Target, the hydrogenase expression/formation protein HupD from Pseudomonadota: MAGLVPAIHAVPPRKAPDLWHGMDARIKSGHDGIRRPFILMDSQAMRIVVLGVGNILLSDEGIGVHAVNRLVELYDLPEEVEVIDGGTSGMDCLDQVSEADYLIIADCMRSKKEPGTITRLTDDQIPAFFKTRISPHQVGLSDMLGALNFHDMMPKNIVLYGVEPLSFDLSMEPTPIVGARLPELVELLAGELAEIGIAVAKKAA
Starting binder, a nanobody (VHH): QVQLVESGGGLVQAGGSLRLSCAASGFTVIDYPMAWYRQAPGKEREWVAAIAADTDDTKYADSVKGRFTISRDNAKNTVYLQMNSLKPEDTAVYYCYVNVGSQYWGQGTQVTVSA

Residue numbers simply count along each chain, so they won't match the usual antibody numbering schemes. HupD-family proteins are proteases that help mature nickel-iron hydrogenases.

The site on HupD is mostly loops. One patch is greasy: target I56, L57 and L58, with L170 and M172 nearby. The other is polar and glycine-rich, running from D85 through G86, G87, T88, S89 and G90 to D92. In the starting model, CDR1 and CDR2 of the binder lie mainly on the greasy patch, while CDR3 reaches both. All of this is modelled: neither the structures nor the binding outcomes have been checked at the bench.

The first mutant carries A52->W + K59->F + Y104->H. In the starting design, A52 and K59 in CDR2 both rest against target L170, and Y104 in CDR3 only grazes target D92. Here is the call for A52->W + K59->F + Y104->H: predicted binding is far down. The model finds no placement it trusts, so there are no new contacts to read. Two large aromatics arriving around one leucine may simply be too bulky, but the three substitutions can't be separated. The starting design stays the best.

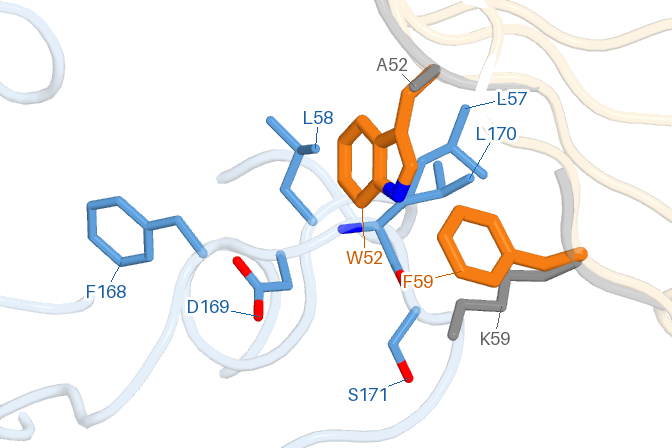
Close-up of K59->F and A52->W laid onto the earlier design's pose, with the old side chains gray, the new ones orange and target residues, including L58, L170 and S171, blue. The close-ups each come from a single predicted structure, whose polar contacts are dashed; the description keeps to bonds found in a majority of the models.

The mutant Y97->A + N99->L changes two CDR3 residues. Y97 lies against target I56 and L57; the N99 side chain hydrogen-bonds to the backbone of target G54 and also touches N55 and G87. Assessed Y97->A + N99->L; the binder is predicted to fall far short of the best design so far. Again the model can't settle on a pose. Alanine gives up the aromatic ring and leucine can't hydrogen-bond through its side chain, so either loss could plausibly hurt. The starting design is kept.

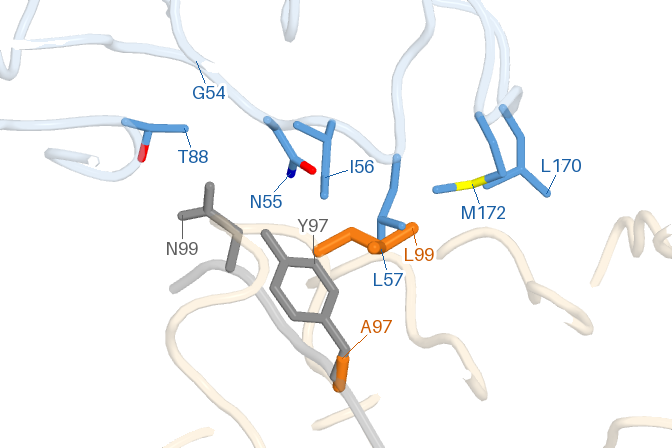
Close-up of N99->L and Y97->A laid onto the earlier design's pose, with target residues including G54, I56 and L57.

The mutant P33->L + N99->Q + G101->N spans two loops. P33 in CDR1 covers target L57 and L58, N99 has the contacts just described, and G101 pairs backbone to backbone with target T88 and S89. The P33->L + N99->Q + G101->N variant is predicted to engage the target far more weakly than the best design so far. No reliable pose comes out, so the contacts can't name a culprit. Glutamine keeps asparagine's amide but is longer, and that extra length may matter. Nothing is carried forward.

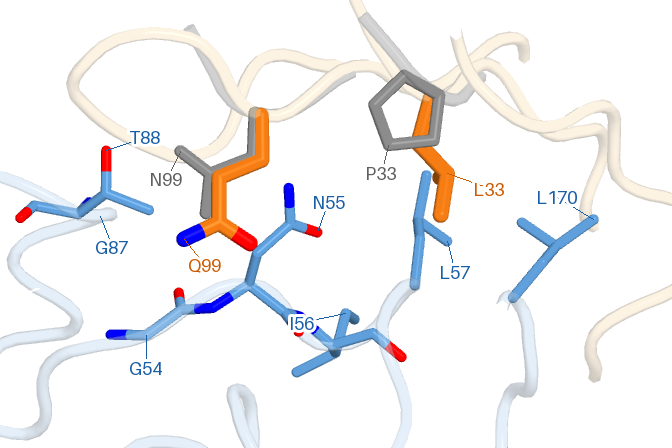
Close-up of N99->Q and P33->L laid onto the earlier design's pose, with target residues including G54, L57 and G87.

The mutant Y97->W is a single substitution, aromatic for aromatic, at the residue resting on target I56 and L57. The binder bearing Y97->W is predicted to stick to the target far worse than the best design so far. With no dependable pose, the contacts don't explain why. Tryptophan is larger than tyrosine, so fit is a reasonable guess. Y97 stays.

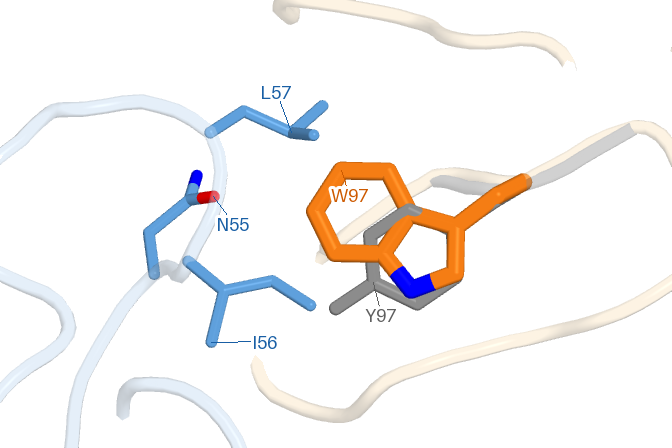
Close-up of Y97->W laid onto the earlier design's pose, with target residues N55, I56 and L57.

The mutant Y97->R + S102->T puts a positive charge where Y97 meets I56 and L57, and adds a methyl group at S102, which hydrogen-bonds to target D92. Here is the call for Y97->R + S102->T: predicted binding is far down. The pose is lost here too. A charged arginine is a poor match for a greasy patch, which makes it the likelier problem, though this mutant alone can't prove it. The starting design remains the reference.

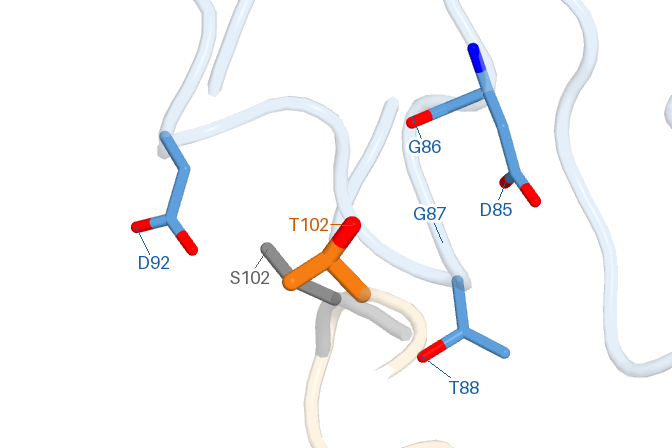
Close-up of S102->T laid onto the earlier design's pose, with target residues including D85, G87 and D92.

The mutant G101->S + Q103->S works on the polar side. G101 makes its backbone pairing with target T88 and S89, while Q103 hydrogen-bonds to target D85 and packs against it. Assessed G101->S + Q103->S; the binder is predicted to outperform the best design so far. S101 keeps the backbone pairing and adds a hydrogen bond to S89, and S103 keeps the one to D85. Elsewhere, Y37 now touches L57, W47 hydrogen-bonds to target E173, and A50 reaches M172. Small polar side chains seem to suit this polar stretch, though the credit can't be split. Both substitutions are carried forward.

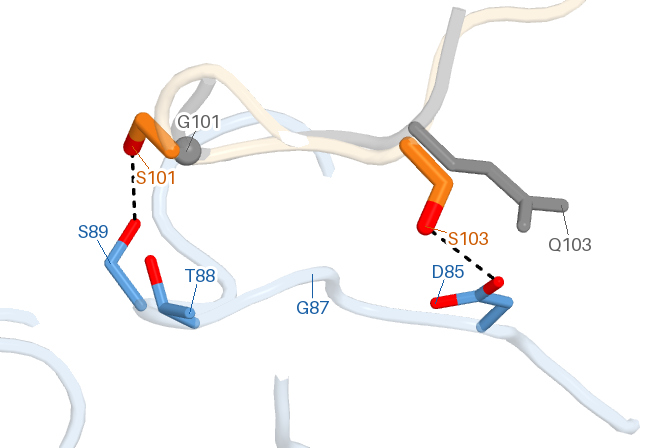
Close-up of G101->S and Q103->S, with target residues D85, G87, T88 and S89.

The mutant I51->L swaps one greasy CDR2 residue for another of the same size. I51 is only at the fringe of target L170. The I51->L variant is predicted to engage the target about as strongly as the best design so far. L51 sits at the same fringe, so a neutral result is what you'd expect from so conservative a change. The best design keeps I51.

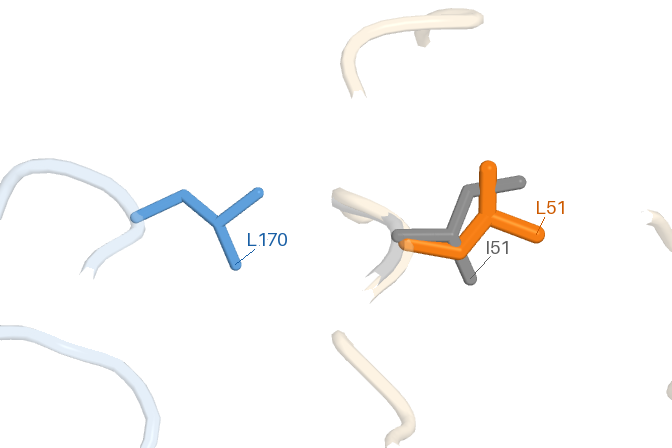
Close-up of I51->L, with target residue L170.

The mutant A50->P + K59->V + S103->G touches CDR2 and CDR3. A50 packs against target L170 and M172, K59 against L170, and S103 hydrogen-bonds to D85. The binder bearing A50->P + K59->V + S103->G is predicted to stick to the target far worse than the best design so far. P50 holds both of its contacts, but V59 hardly reaches L170 and G103 has no hydrogen bond to D85, only a light brush with G87. The binder also shifts: Y37 moves from L57 to M172, W47 loses E173, A52 packs on L170 and S101 bonds to D92. Shortening K59 and losing the D85 bond may both contribute. None of the three is kept.

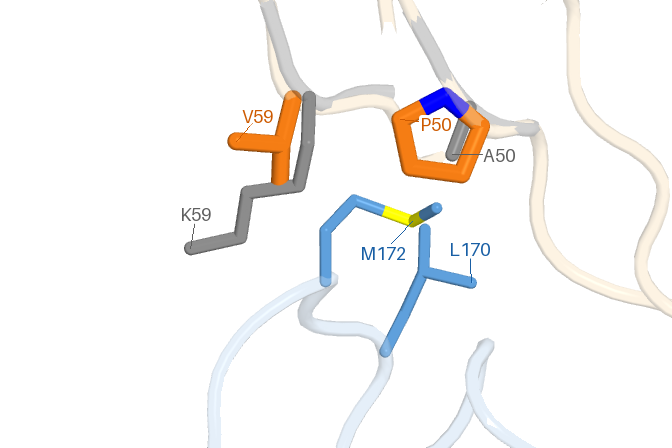
Close-up of A50->P and K59->V, with target residues L170 and M172.

The mutant K59->R keeps the positive charge at the CDR2 position that packs on target L170. Here is the call for K59->R: predicted binding is flat. R59 packs on L170 and M172, and its side chain hydrogen-bonds to the backbone of L170, while the whole pose shifts a little. Arginine is long and charged like lysine, which probably explains why it is tolerated; why the extra contacts bring no gain isn't clear. K59 stays.

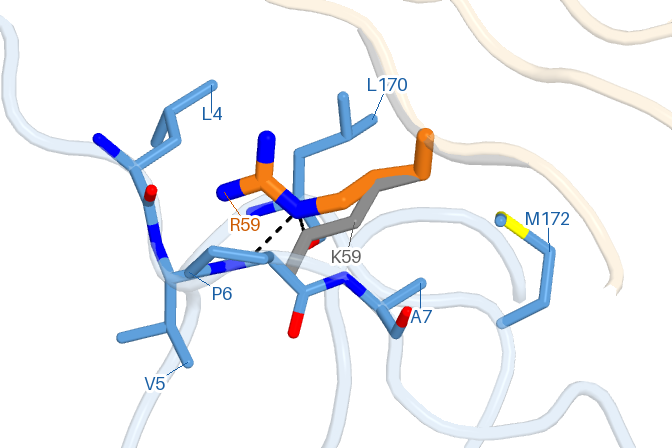
Close-up of K59->R, the old binder laid onto the new pose, with target residues including V5, L170 and M172.

The mutant D57->Y + S102->T + Y104->K mixes CDR2 and CDR3. D57 barely meets target L170, while S102 and Y104 each hydrogen-bond to target D92. Assessed D57->Y + S102->T + Y104->K; the binder is predicted to perform about like the best design so far. Y57 now packs on L170, and T102 keeps its bond to D92 and packs there too, but K104 only skims D92. The pose shifts, and the S101 backbone forms further hydrogen bonds to T88 and S89. Gains and losses may be cancelling out. The best design is unchanged.

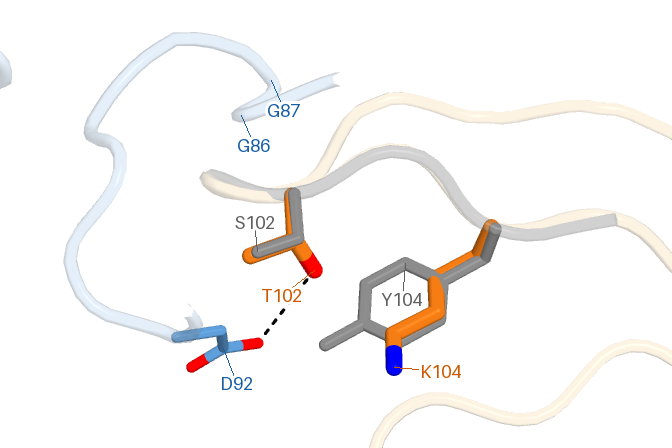
Close-up of S102->T and Y104->K, with target residues G86, G87 and D92.

The mutant I51->L + S102->K pairs the CDR2 swap seen earlier with a lysine at S102, the residue hydrogen-bonded to D92. The I51->L + S102->K variant is predicted to engage the target less strongly than the best design so far. L51 sits as I51 did. K102 packs on D92 without a hydrogen bond, and W47 loses its bond to E173. Since I51->L alone was neutral, suspicion falls on the lysine: its charge should suit an aspartate, so its size may be the trouble. Both substitutions are dropped.

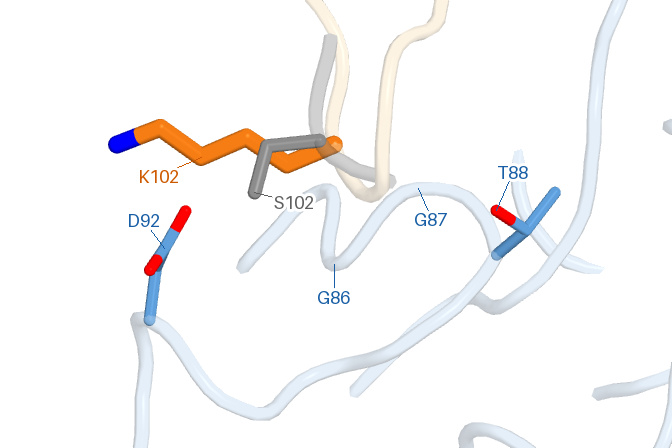
Close-up of S102->K, with target residues G86, G87, T88 and D92.

The mutant Y97->D places a negative charge at the CDR3 residue that covers target I56 and L57. The binder bearing Y97->D is predicted to stick to the target far worse than the best design so far. The model offers no trustworthy pose. A small, charged side chain can't replace an aromatic one against two greasy residues, which is the probable reason. Y97 is retained.

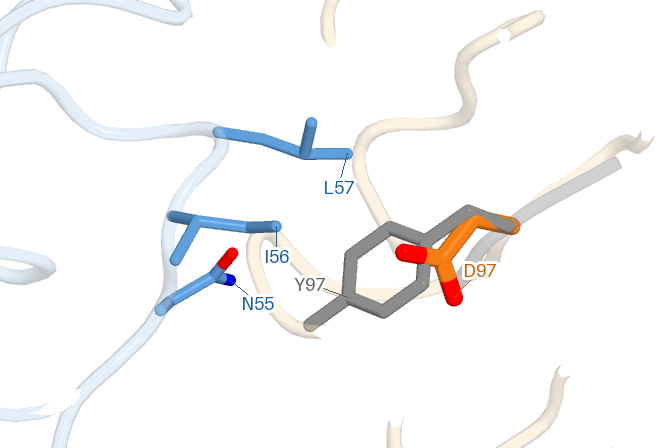
Close-up of Y97->D laid onto the earlier design's pose, with target residues N55, I56 and L57.

The mutant Y97->W + S101->N brings back the tryptophan, now beside a change at S101, which pairs with target T88 and S89 through its backbone and has a further hydrogen bond to S89. Here is the call for Y97->W + S101->N: predicted binding is far down. No usable pose emerges. Y97->W did the same by itself in the starting design, so it could account for this result, leaving S101->N unjudged. Neither is kept.

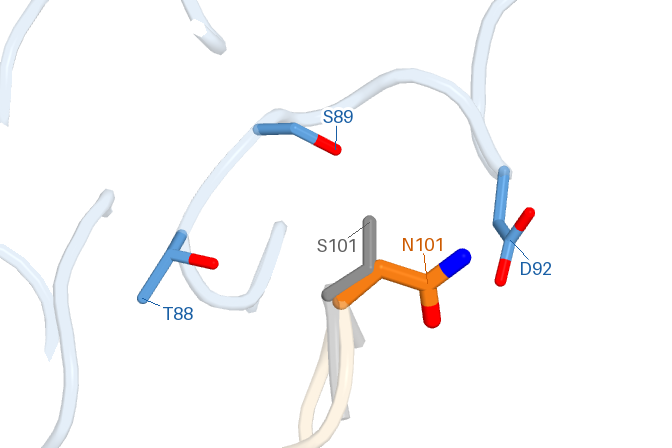
Close-up of S101->N laid onto the earlier design's pose, with target residues T88, S89 and D92.

The mutant A35->G removes a single methyl group from CDR1, where A35 packs on target L57. Assessed A35->G; the binder is predicted to outperform the best design so far. G35 itself hardly meets L57, yet its neighbours gain: Y37 and W105 now pack on I56, and K59 on M172. A smaller residue here may give the surrounding side chains room to settle closer. A35->G is carried forward.

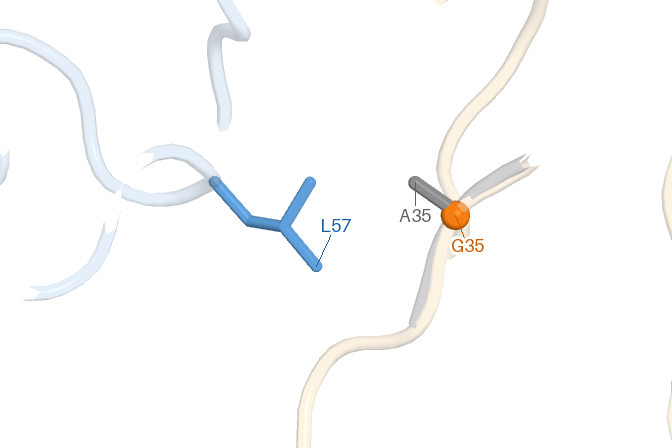
Close-up of A35->G, the old binder laid onto the new pose, with target residue L57.

The mutant S101->G + S102->G + S103->P rewrites a run of CDR3. S101 holds the backbone pairing with target T88 and S89, S102 hydrogen-bonds to D92 and packs on it, and S103 hydrogen-bonds to D85. The S101->G + S102->G + S103->P variant is predicted to engage the target more strongly than the best design so far. G101 keeps the pairing and adds a backbone hydrogen bond to T88. G102 lies lightly by G86, G87 and D92, and P103 packs on D85 and G87 in place of the old bond. The pose shifts, and N99 gains a hydrogen bond to T88. Small residues may let the loop sit close to this glycine-rich stretch, but the three changes can't be ranked. All are carried forward.

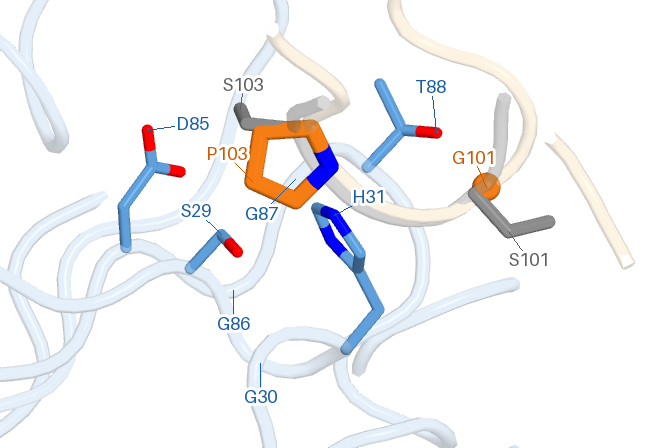
Close-up of S101->G and S103->P, with target residues including D85, G87 and T88.

That mutant is the overall best, and it is predicted to bind far better than the start. Position 101 is back to its original glycine, so the net changes are A35->G, S102->G and Q103->P.

Final binder: QVQLVESGGGLVQAGGSLRLSCAASGFTVIDYPMGWYRQAPGKEREWVAAIAADTDDTKYADSVKGRFTISRDNAKNTVYLQMNSLKPEDTAVYYCYVNVGGPYWGQGTQVTVSA

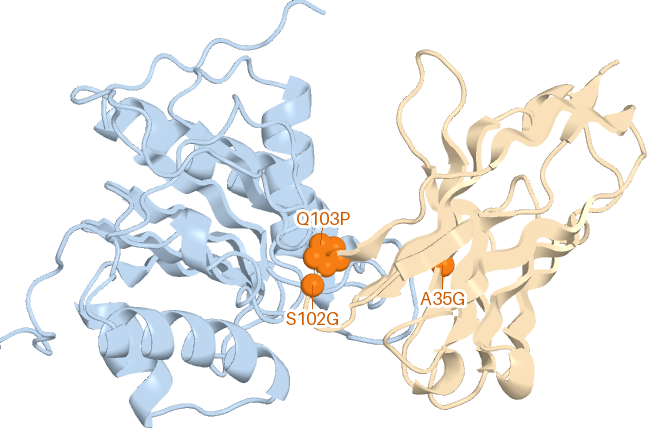
The whole final complex, target pale blue and binder pale orange, with the side chains that differ from the start shown as orange spheres.

So what does this target want from a binder? The clearest lesson is at position 97. The predictions favor tyrosine against I56 and L57: tryptophan and aspartate each fail alone, and alanine and arginine fail in company. Next to it, N99 looks worth keeping for its side-chain bond to the G54 backbone. Leucine and glutamine both did badly there, but never on their own.

For L170 and M172, the predictions favor a long, positively charged side chain at 59. Lysine and arginine score alike, while phenylalanine and valine appear only in mutants that fail with other changes. Keep 50 and 52 small; proline and tryptophan there are doubtful, not disproved. P33 covers L57 and L58, and its one replacement, leucine, was never isolated. At 35, glycine is favored over alanine, apparently for what it allows the neighbours to do.

Facing D85 to D92, favor small residues at 101 and 102, with backbone pairing to T88 and S89. Avoid lysine at 102, and treat asparagine at 101 as untested by itself. At 103, serine and proline both appear in improved designs, so a hydrogen bond to D85 seems useful but not essential. Y104 can bond to D92, though a mutant with lysine there held level alongside other changes.